The surface this antibody Fv covers on nuclear transport factor 2 from Dictyostelium discoideum runs from the target's N-terminus along a helix and across to a neighbouring β-strand. It mixes greasy side chains with charged and polar ones.

Target sequence: MQSVDPQVVGVGKQFVEHYYGIFDSNRAGLTQIYQQQTTLTWEGKFLSGADAIVKHIVELPFQQTNRKINSIDCQQTYQPGIMITVTGTLIIDGEAKNQLKFVQVFNLASNNGSFLLINDFFRLVLD

Starting design: VH: EVQLVQSGAEVKKPGESLKISCKASGYQFTNYWINWVRQMPGKGLEWMGRIYPGDSNTNYAGKFKDQVTISADKSISTAYLQWSSLKASDTAMYYCARHYDESWGMFDYWGQGTLVTVSS VL: DIQMTQSPSSLSASVGDRVTITCRASQDIRNYLNWYQQKPGKAPKLLIYWARFMQTGVPSRFSGSGSGTDFTFTISSLQPEDIATYYCQQYKNLPYTFGQGTKVEIK

Numbering is sequential along each chain and follows no antibody scheme. Every structure and every verdict on binding here comes from computation, not measurement.

Q: The first trial pairs heavy-chain N31H + light-chain Y49F. N31 hydrogen-bonds to target D24 and N66, while Y49 just brushes target P6 and V9. What happens?

A: Computed binding goes down sharply, and the starting design stays. The variant has no reliable placement on the target. Losing the asparagine's hydrogen bonds is a plausible cause, but the two substitutions cannot be judged separately.

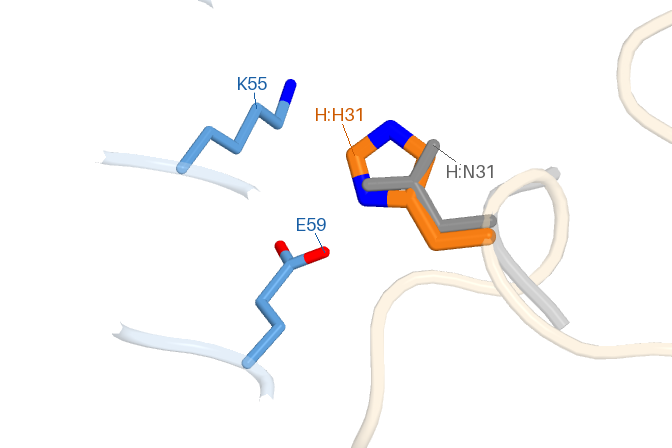
Heavy-chain N31H near target K55 and E59, with the old binder laid onto the new pose (old side chain gray, new one orange, target residues blue). The close-ups each come from a single predicted structure, whose polar contacts are dashed; some don't hold up in repeat predictions, and the text doesn't count them.

Q: How does heavy-chain W104Y fare? This CDR-H3 tryptophan rests against target V9 and hydrogen-bonds to the backbone of target I72.

A: The variant is a far poorer predicted binder, with no convincing docked position. Tyrosine is also aromatic, but its different shape probably cannot combine the packing and the hydrogen bond as the indole does.

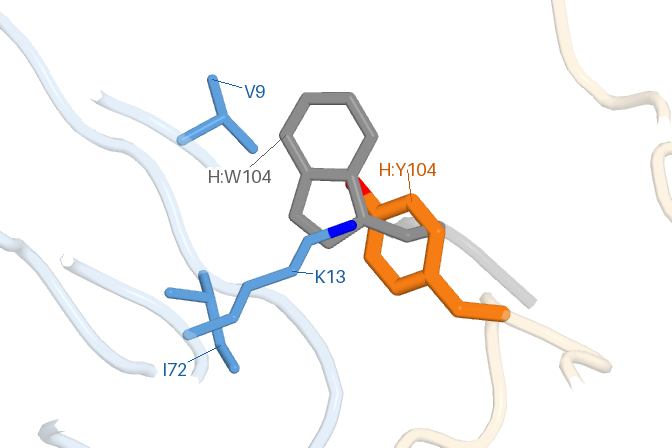
Heavy-chain W104Y with target V9, K13 and I72.

Q: What about light-chain M54G, at a CDR-L2 methionine with no steady target contact?

A: It is predicted to be harmless, but is not kept. Glycine makes no lasting contact either. Small gains and losses elsewhere in the interface apparently cancel.

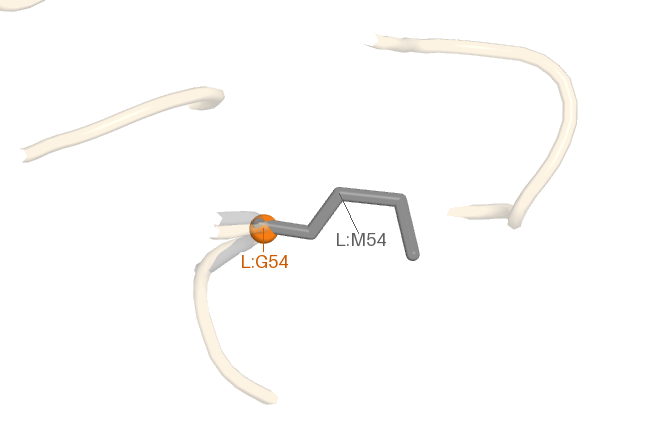
Light-chain M54G, with no target residue close enough to draw.

Q: And if that same methionine becomes leucine, light-chain M54L?

A: Computed binding goes up, making this the best design so far. Leucine also stays off the target, though light-chain Y49 now leans on target V9. The contacts explain little; leucine may help position the loop.

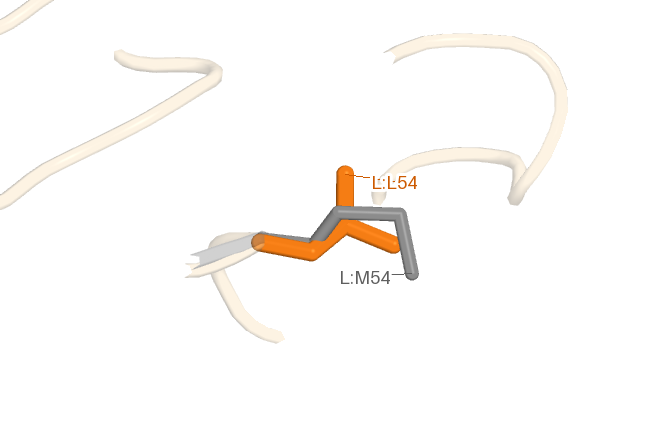
Light-chain M54L, with no target residue within drawing range.

Q: Light-chain F53T replaces a ring that lies against target V4 and P6. What does a small polar side chain do here?

A: Computed binding holds level, so F53 stays. Threonine reaches only target P6, and heavy-chain D101 loses its salt bridge to target K13. New packing by heavy-chain Q28 and Y52 may compensate.

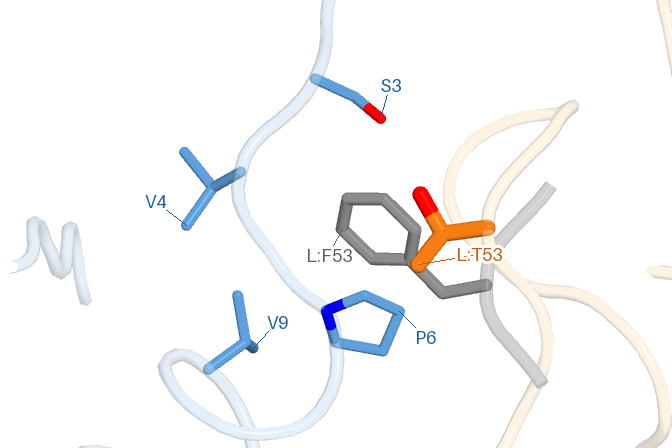
Light-chain F53T with target S3, V4, P6 and V9.

Q: What follows from heavy-chain D101V? In the best design so far, this CDR-H3 aspartate pairs with target K13 and sits against target I69 and I72.

A: The substitution is predicted to be very harmful, leaving no trustworthy binding arrangement. The salt bridge vanished without a net penalty in the previous trial, so it is unlikely to be the whole story. Branched, nonpolar valine may also distort the loop.

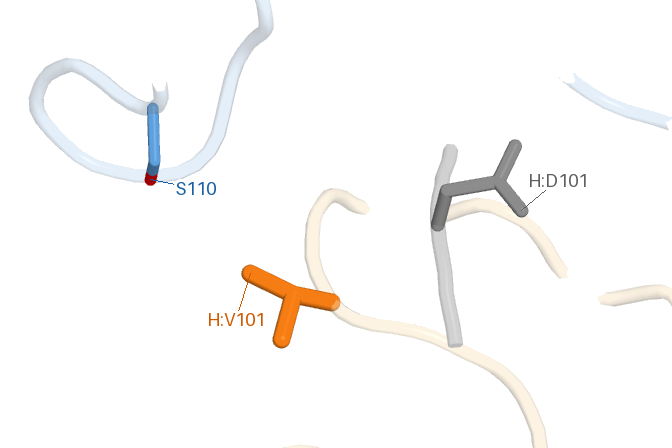
Heavy-chain D101V near target S110, with the old binder laid onto the new pose.

Q: Light-chain F53W enlarges the ring touching target V4 and P6. Does size matter?

A: The variant is about as good a predicted binder, and is not carried forward. Tryptophan extends to target V9, but light-chain Y49 loses that contact, and the heavy-chain D101 salt bridge goes too. The larger ring seems to trade one contact for another.

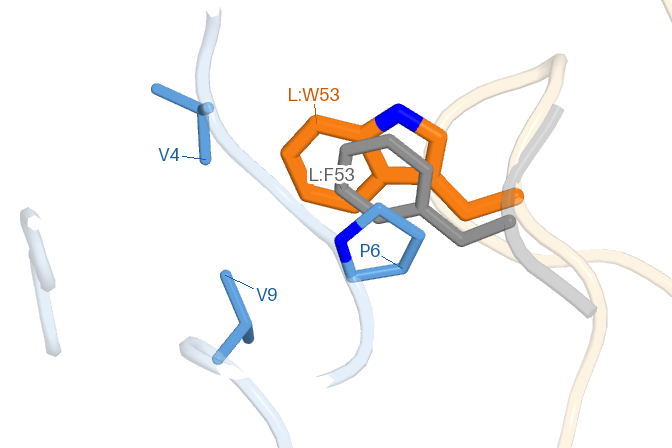
Light-chain F53W with target V4, P6 and V9.

Q: What does heavy-chain S103N do? This CDR-H3 serine lies along the target strand, bonding backbone to backbone with N70, touching S71 and hydrogen-bonding to the backbone of I72.

A: Computed binding falls steeply, and the Fv can no longer be placed with confidence. Asparagine can form hydrogen bonds too, but is probably too bulky where the two backbones run so close.

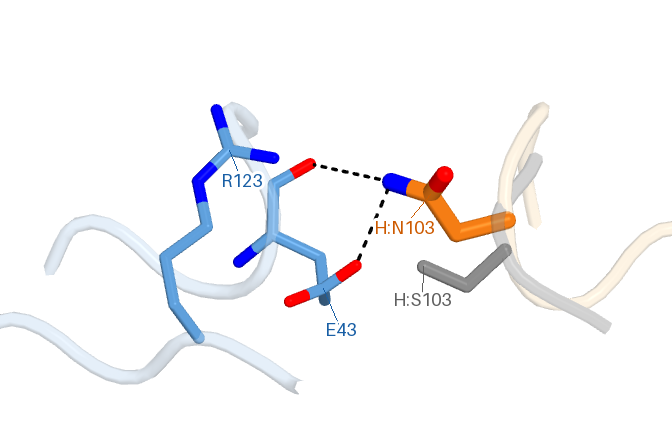
Heavy-chain S103N near target E43 and R123, with the old binder laid onto the new pose.

Q: Heavy-chain S103K gives that strand-hugging position a long, flexible, positive side chain. How does it compare?

A: It makes a much poorer predicted binder than the best design so far. The Fv adopts a different pose, where the lysine only grazes target H18. Both results at this position suggest room for only a small residue.

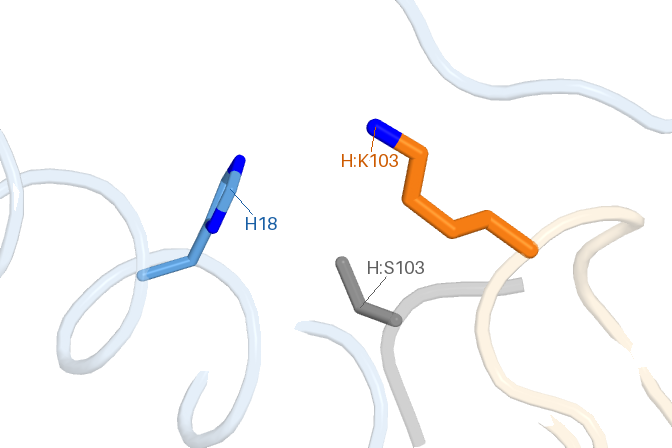
Heavy-chain S103K near target H18, with the old binder laid onto the new pose.

Q: Light-chain F53Y adds a hydroxyl to the ring beside target V4 and P6. What is the effect?

A: Computed binding goes up slightly, and the substitution is kept. Tyrosine contacts target S3 and P6 and hydrogen-bonds to the backbone of target V4. Phenylalanine, threonine and tryptophan all lack that bond, which may explain the edge. Elsewhere, heavy-chain R98 pairs with target E17, and light-chain R52 reaches target Q2.

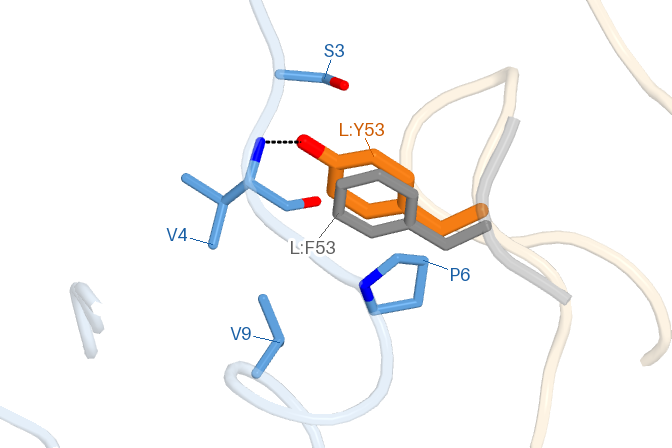
Light-chain F53Y with target S3, V4, P6 and V9.

Q: Light-chain R52S shortens that arginine, which hydrogen-bonds to the backbone of target Q2. Which way does this go?

A: It is predicted to be helpful and joins the best design so far. Serine has no stable target contact and the heavy-chain R98 salt bridge is lost, but light-chain Y53 gains packing against target V9. Perhaps a smaller neighbour lets the tyrosine settle, though the contacts give no clear explanation.

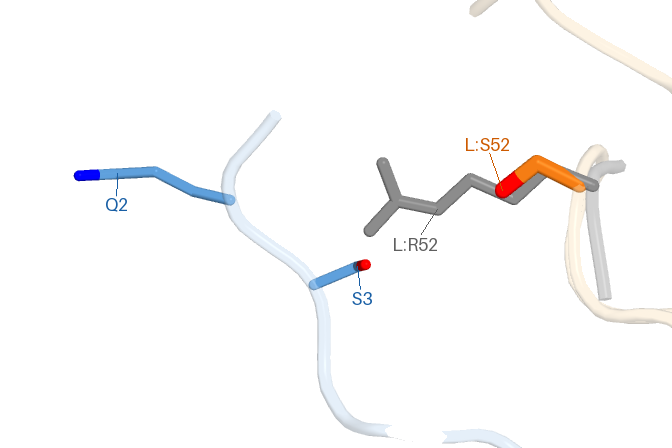
Light-chain R52S with target Q2 and S3.

Q: What comes of heavy-chain N57D + light-chain Y49L? N57, in CDR-H2, hardly reaches target K68, and the framework residue Y49 rests on target V9.

A: Together they are predicted to be harmless, and neither is kept. Aspartate forms a salt bridge with target K68, while leucine loses touch with the target. A gain may be offsetting a loss, but this trial cannot separate them.

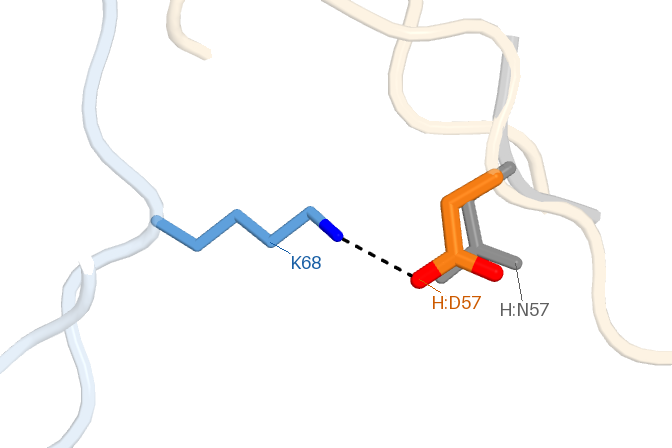
Heavy-chain N57D with target K68.

Q: Heavy-chain D55L + N57E moves a negative charge along CDR-H2. D55 forms a salt bridge with target K68, touches target I91 and hydrogen-bonds to target Q99, while N57 only skims the same lysine. What results?

A: The variant is a better predicted binder, and both substitutions are kept. Heavy-chain E57 takes over the salt bridge, and L55 nestles against target I91, A96 and Q99. Among other shifts, heavy-chain R98 regains target E17. The likely benefit is a division of labour, with one residue meeting the charge and the other covering a partly nonpolar patch, but the credit belongs to the pair.

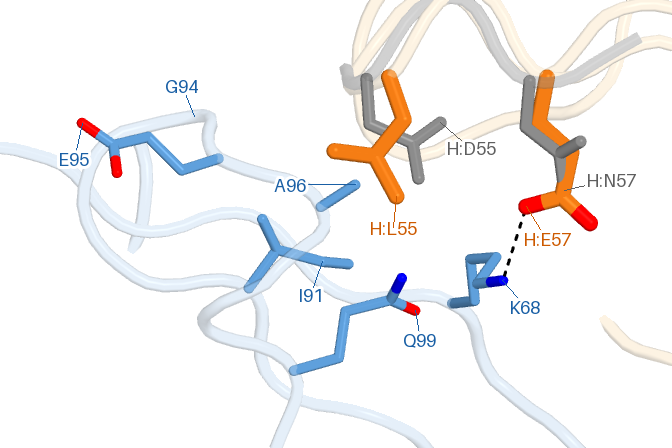
Heavy-chain D55L + N57E with target K68, I91, G94, E95, A96 and Q99.

Q: How about heavy-chain Y100L? This CDR-H3 tyrosine spans target V16 and E17 on the helix and target I69 and I72 on the strand.

A: Computed binding goes down, so the tyrosine stays. Leucine reaches only target E17 and I69, and heavy-chain Y32 and R98 both let go of that glutamate. The broad ring probably fills the space between helix and strand more completely.

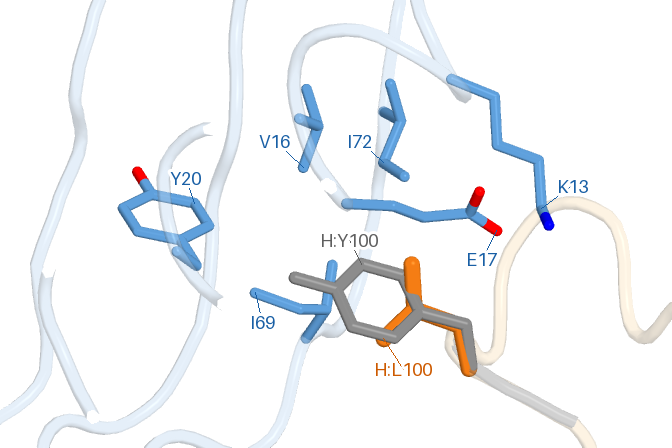
Heavy-chain Y100L with target K13, V16, E17, Y20, I69 and I72.

Q: Light-chain Y53H swaps one polar ring for another. The tyrosine now covers target S3, V4, P6 and V9 and bonds to the V4 backbone. What changes?

A: The swap is predicted to be slightly harmful and is set aside. Histidine retains only target P6, probably because it is too short to make the backbone hydrogen bond.

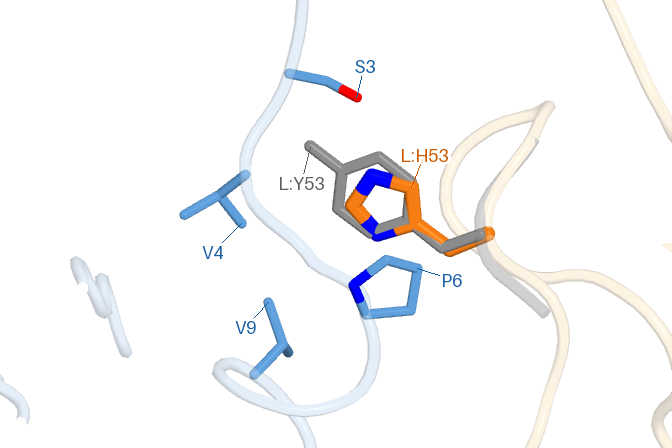
Light-chain Y53H with target S3, V4, P6 and V9.

The best design overall carries heavy-chain D55L + N57E and light-chain R52S + F53Y + M54L. It is a far better predicted binder than the start, and its interface is modelled with confidence.

Final design: VH: EVQLVQSGAEVKKPGESLKISCKASGYQFTNYWINWVRQMPGKGLEWMGRIYPGLSETNYAGKFKDQVTISADKSISTAYLQWSSLKASDTAMYYCARHYDESWGMFDYWGQGTLVTVSS VL: DIQMTQSPSSLSASVGDRVTITCRASQDIRNYLNWYQQKPGKAPKLLIYWASYLQTGVPSRFSGSGSGTDFTFTISSLQPEDIATYYCQQYKNLPYTFGQGTKVEIK

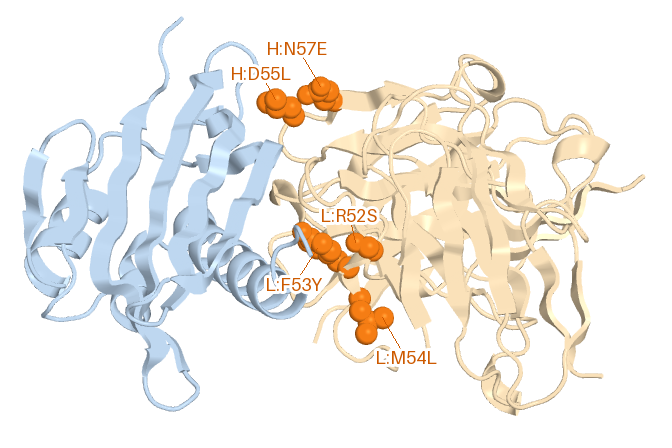
The whole final complex, with the target pale blue, the binder pale orange and side chains that differ from the start as orange spheres.

So what does this target want? The predictions favor a heavy-chain CDR-H3 that lies tight against target residues I69 to I72, with backbone hydrogen bonds from heavy-chain E102 and S103. In that loop they prefer a broad tyrosine at 100, aspartate at 101, a small serine at 103 and tryptophan at 104. In heavy-chain CDR-H2, they favor a nonpolar leucine at 55 by target I91 together with glutamate at 57 facing target K68. Heavy-chain T30, N31 and Y32 add hydrogen bonds to target N66, D24 and E17, though no trial isolates their value.

Light-chain CDR-L2 is more forgiving. There the predictions mildly favor tyrosine at 53, which reaches the target's N-terminal backbone, and prefer serine at 52 and leucine at 54 even though neither steadily touches the target. What they argue against most consistently is disturbing heavy-chain CDR-H3: shrinking its aromatic residues, putting valine at 101 or adding bulk at 103.